The target is an HTH-like domain-containing protein from Thalassospira marina.

Target sequence: MNERDLVNVLNEMYEGAASGEAAVMVHLFGIKYANQIKAADTSPSRLAKLSNVPDSYGVEINKGVNLSKFVSVK

Starting antibody Fv, with heavy (HC) and light (LC) chains each numbered sequentially: VH: EVQLQQSGAELVKPGASVKLSCTASGFTLQVFFTHWVKQRPEQGLEWIGRILTPFGMIKYDPKFQGKATITADTSSNTAYLQLSSLTSEDTAVYYCARNSRMAYWGQGTTLTVSS VL: DIVLTQSQKFMSTSVGDRVSVTCKASQNIDNYLAWYQQKPGQSPKALIYSATNRYSGVPDRFTGSGSGTDFTLTISNVQSEDLAEYFCQQSYGEIYTFGGGTKLEIK

Every structure and binding effect described here is a computer prediction, not a measurement.

## Step 1: HC F32Y

HC Phe32, in CDR-H1, only grazes target Glu12. With tyrosine in its place, predicted affinity increases, and the swap enters the parent sequence.

Tyr32 hydrogen-bonds to target Asn8 and rests against both Asn8 and Glu12. The pose shifts, bringing HC Val31 onto target Asp5 and Asn8 and HC Leu52 onto target Met13, while HC Leu29 loses contacts. The added hydroxyl probably anchors the ring on this polar stretch of helix.

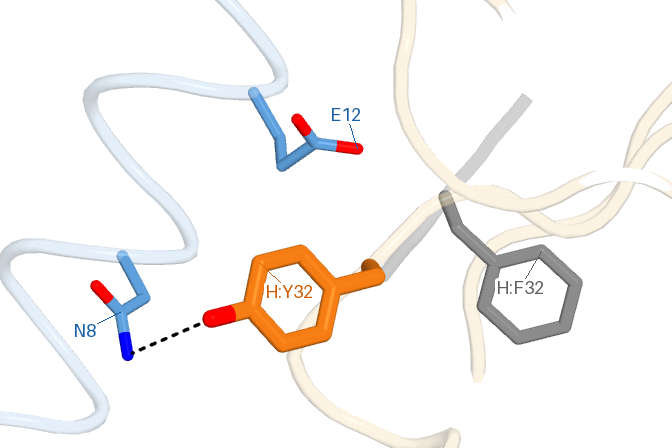
HC F32Y beside target Asn8 and Glu12, with the old side chain gray, the new one orange and target residues blue. Only one of the repeated predictions is pictured each time, with dashes for its possible hydrogen bonds; some don't hold up in repeat predictions, and the text doesn't count them.

## Step 2: HC Y32Q

Glutamine replaces the HC Tyr32 that lies against target Asn8 and Glu12. The variant scores below the parent sequence, so tyrosine stays.

Gln32 makes no bond to Asn8 and hardly reaches Glu12, and the pose shifts again, undoing the recent gains at HC Val31 and Leu52. A polar group without the ring appears insufficient.

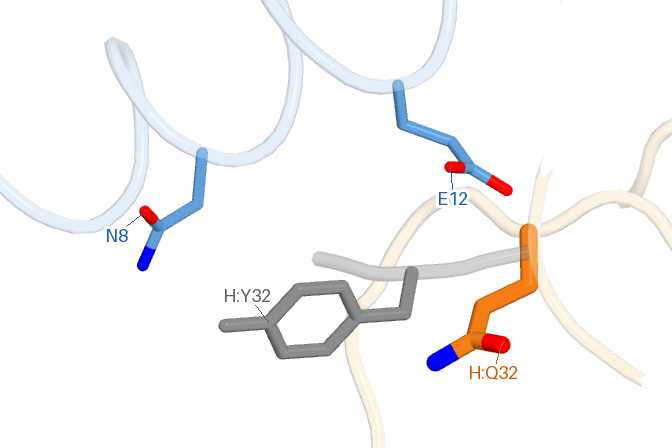
HC Y32Q with target Asn8 and Glu12.

## Step 3: LC G93T

In CDR-L3, LC Gly93 brushes target Ala18. Threonine here is predicted to be helpful and is carried forward.

Thr93 touches Ala18 just as lightly, and HC Ser100 loses contact with target Glu15, so the contacts do not explain the gain. Replacing a flexible glycine may steady the loop.

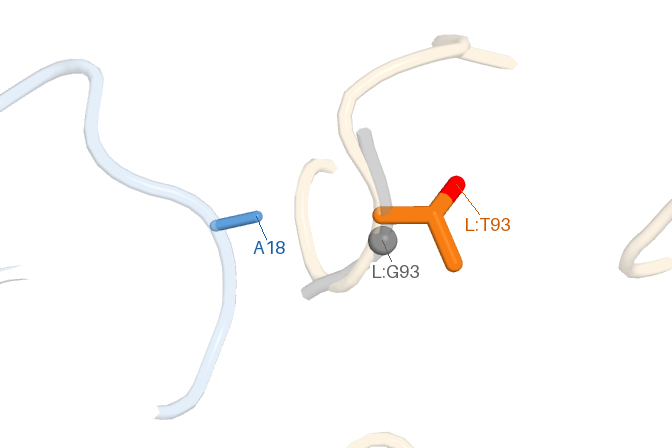
LC G93T next to target Ala18.

## Step 4: HC L52S

HC Leu52, in CDR-H2, sits against target Met13. When it becomes serine, predicted affinity decreases sharply, and the swap is dropped.

Ser52 finds no lasting contact. HC Phe55 picks up Met13, but HC Val31 and Tyr32 lose their packing against target Asn8. A small polar side chain is probably a poor substitute for leucine beside a greasy methionine.

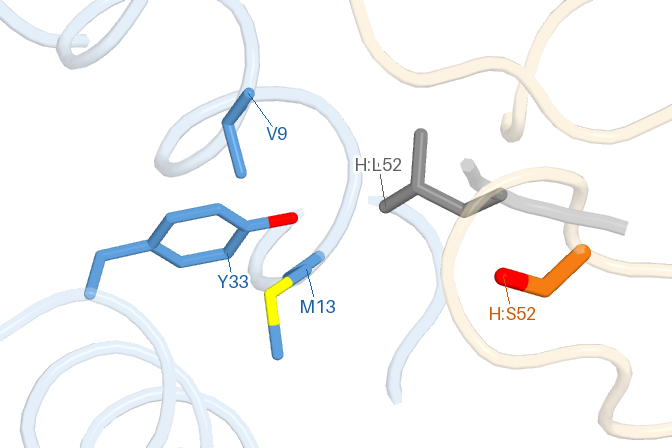
HC L52S with target Val9, Met13 and Tyr33.

## Step 5: HC F33Y

HC Phe33 leans on target Glu12 and hydrogen-bonds to it through the backbone. Tyrosine is predicted to be harmless but no improvement, so phenylalanine remains.

Both contacts survive, and the extra hydroxyl seems to find no partner.

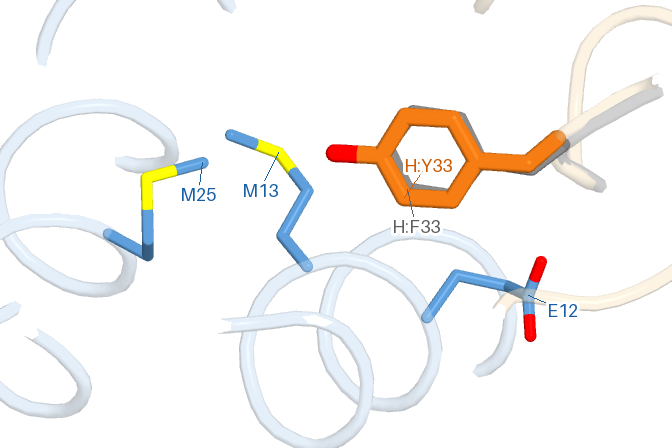
HC F33Y near target Glu12, Met13 and Met25.

## Step 6: HC V31F

This swap puts phenylalanine at HC Val31, which touches target Asp5, Asn8 and Val9. It scores about level with the parent sequence and is not kept.

The ring retains Asp5 and Val9 but trades Asn8 for target Met1, apparently an even exchange.

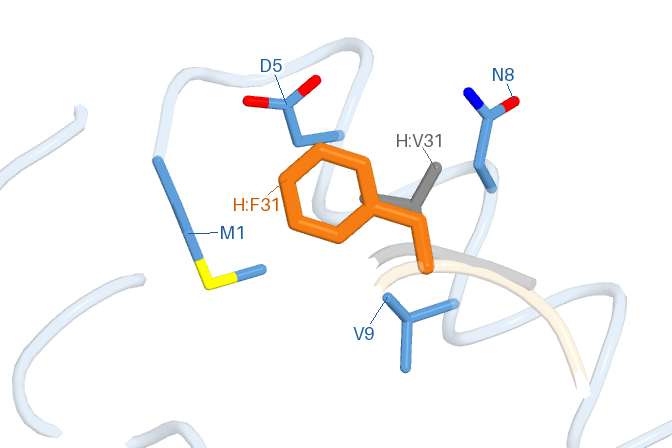
HC V31F among target Met1, Asp5, Asn8 and Val9.

## Step 7: LC Y32R

LC Tyr32, in CDR-L1, rests on target Ser19. Arginine leaves predicted affinity essentially unchanged, and tyrosine stays.

Arg32 still contacts Ser19 and adds a hydrogen bond to the backbone of target Ala17. On a loop, where water can compete, that bond may be worth little.

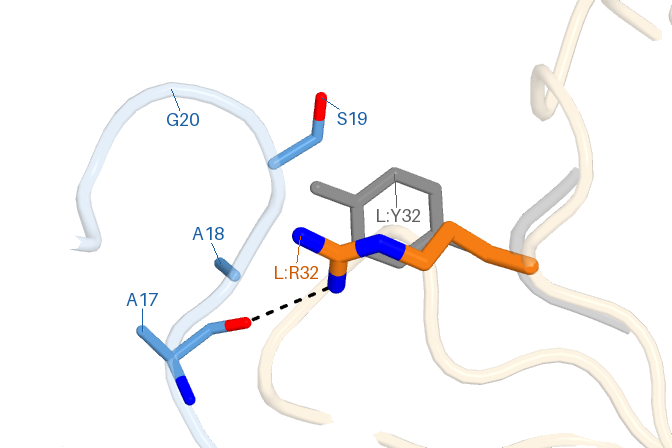
LC Y32R beside target Ala17, Ala18, Ser19 and Gly20.

## Step 8: HC F55Y

HC Phe55, in CDR-H2, nestles against target Lys32, Tyr33 and Gln36. Changing it to tyrosine is predicted to diminish binding, so the parent sequence stands.

Tyr55 keeps those neighbors and adds hydrogen bonds to Gln36 and, through its backbone, Lys32. However, HC Tyr32 loses its packing against target Asn8. The new bonds may not repay that loss and the cost of stripping water from the hydroxyl.

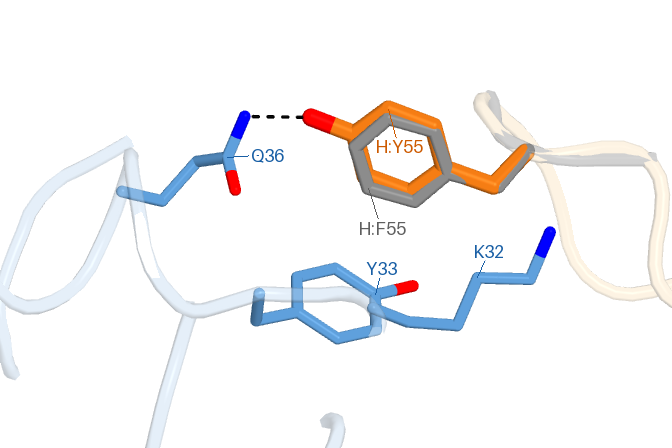
HC F55Y with target Lys32, Tyr33 and Gln36.

## Step 9: HC Y32T

Threonine takes the place of HC Tyr32, the partner of target Asn8 and Glu12. Predicted affinity decreases, and the swap is discarded.

Thr32 hydrogen-bonds to Glu12 but leaves Asn8, and HC Val31 and Leu52 lose the same contacts as with glutamine. Of the residues tried here, only tyrosine combines a ring with a polar tip, which likely explains its advantage.

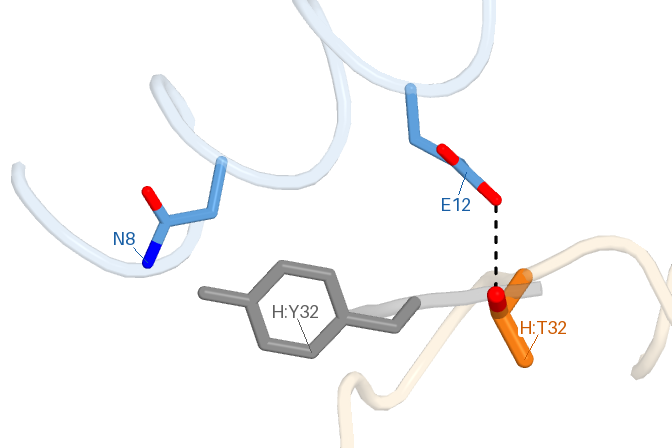
HC Y32T beside target Asn8 and Glu12.

## Step 10: HC F55W

HC Phe55, still against target Lys32, Tyr33 and Gln36, becomes tryptophan. This is predicted to be harmful, and phenylalanine is retained.

Trp55 gains a backbone hydrogen bond to Lys32 but loses Gln36. HC Met57 leaves target Tyr33, and HC Tyr32 again packs less well against target Asn8. Both larger aromatics may nudge the surrounding interface out of place.

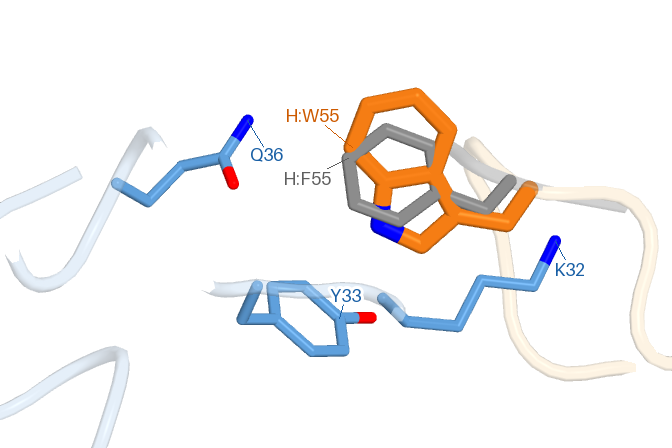
HC F55W with target Lys32, Tyr33 and Gln36.

## Step 11: LC E94L

LC Glu94, in CDR-L3, lies near another negative charge, target Glu21. The leucine variant scores below the parent sequence and is set aside.

Leu94 removes the like-charge pairing and contacts target Ala18, so the contacts do not account for the decline. Perhaps the position is too exposed for a hydrophobic residue.

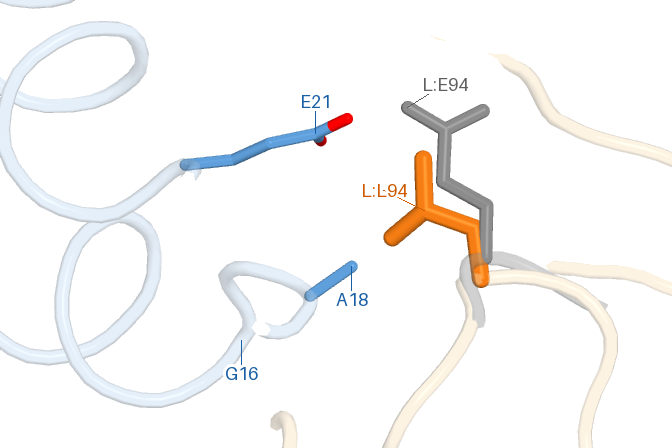
LC E94L near target Gly16, Ala18 and Glu21.

## Step 12: HC N99T

HC Asn99, in CDR-H3, presses against target Glu12. Threonine is predicted to be neutral and is not adopted.

Thr99 only skims Glu12, while neighboring HC Ser100 gains a hydrogen bond to it. The two changes plausibly cancel.

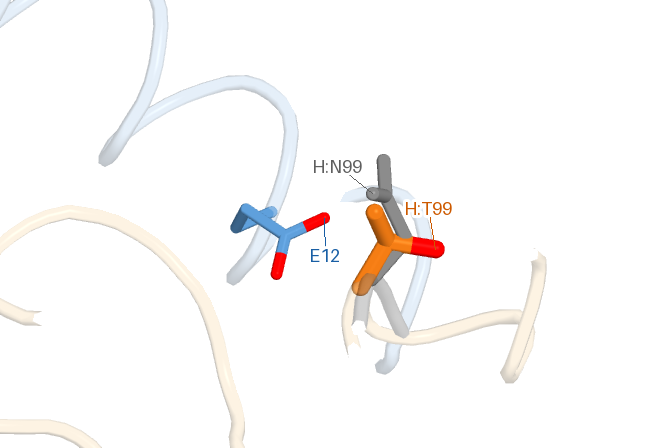
HC N99T beside target Glu12.

## Step 13: HC S100K

Lysine replaces HC Ser100, whose backbone hydrogen-bonds to target Glu12. The swap is predicted to diminish binding greatly, so serine stays.

The antibody adopts a different pose, in which Lys100 forms a salt bridge with target Asp55 and hydrogen bonds with target Ala48, Ser51, Asn52 and Val53. The long side chain probably does not fit the original site, and its new bonds seem poor compensation for disrupting that interface.

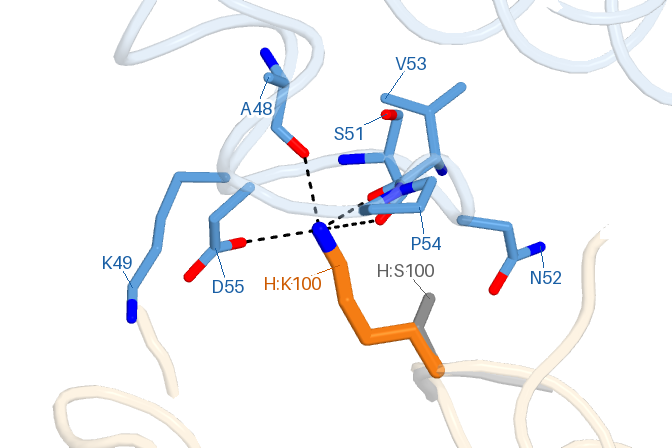
HC S100K, with the old binder laid onto the new pose, near target Ala48, Lys49 and Ser51 through Asp55.

## Step 14: HC P54A

HC Pro54, in CDR-H2, makes only glancing contact with target Tyr33. Alanine is predicted to boost binding and joins the parent sequence.

The backbones of HC Ala54 and Phe55 now both hydrogen-bond to Tyr33. Phe55 gives up target Gln36 for Met13 and Leu28, while HC Met57 leaves target Met13 and Lys32. Removing proline frees a backbone NH and relaxes the loop, which likely lets it settle onto this hydrophobic patch.

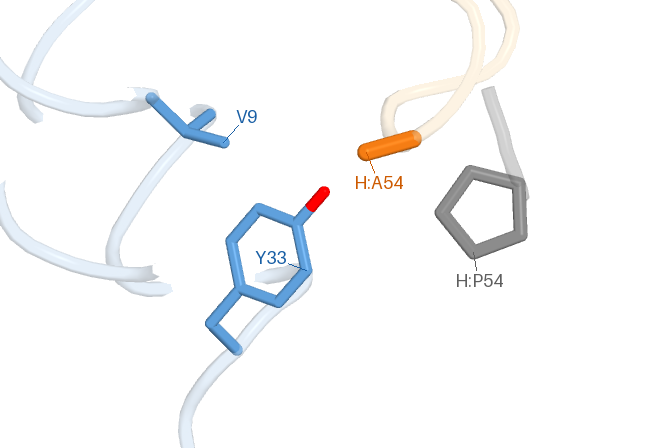
HC P54A with target Val9 and Tyr33.

## Step 15: LC Y32M

LC Tyr32, lying against target Ser19, changes to methionine. Predicted affinity holds steady, and the swap is left out.

Met32 keeps the Ser19 contact, as arginine does, suggesting that quite different side chains can serve here.

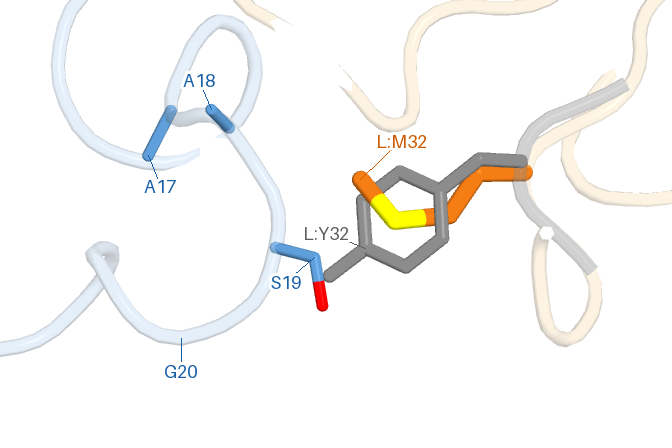
LC Y32M beside target Ala17, Ala18, Ser19 and Gly20.

## What this target wants

The best design carries HC F32Y/P54A and LC G93T. It scores far above the start, and its interface is predicted with confidence.

Final sequence: VH: EVQLQQSGAELVKPGASVKLSCTASGFTLQVYFTHWVKQRPEQGLEWIGRILTAFGMIKYDPKFQGKATITADTSSNTAYLQLSSLTSEDTAVYYCARNSRMAYWGQGTTLTVSS VL: DIVLTQSQKFMSTSVGDRVSVTCKASQNIDNYLAWYQQKPGQSPKALIYSATNRYSGVPDRFTGSGSGTDFTLTISNVQSEDLAEYFCQQSYTEIYTFGGGTKLEIK

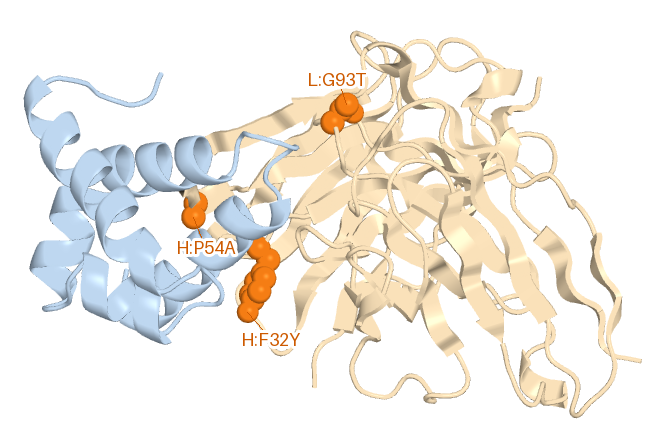
The final complex, with the target pale blue, the binder pale orange and side chains that differ from the start as orange spheres.

The predictions favor an interface led by the heavy chain. Along the target's polar helix face, they prefer tyrosine at HC 32 to bridge Asn8 and Glu12. The backbones of HC Phe33 and the small Ser100 also hold Glu12, while HC Arg101 pairs with target Glu15.

Around target Met13, Leu28 and Tyr33, they favor hydrophobic leucine at HC 52, phenylalanine at HC 55 and alanine over proline at HC 54. Nearby, HC Arg50 and LC Tyr92 bond to the backbone of target Gly16 and Ser19, respectively. LC Thr93 and Glu94 are preferred for less obvious reasons, and HC 31, 33 and 99 and LC 32 tolerate the swaps tried.

The predictions argue against a small polar residue at HC 52 or lysine at HC 100 most strongly. They also disfavor losing the ring at HC 32, enlarging the aromatic at HC 55 and placing leucine at LC 94.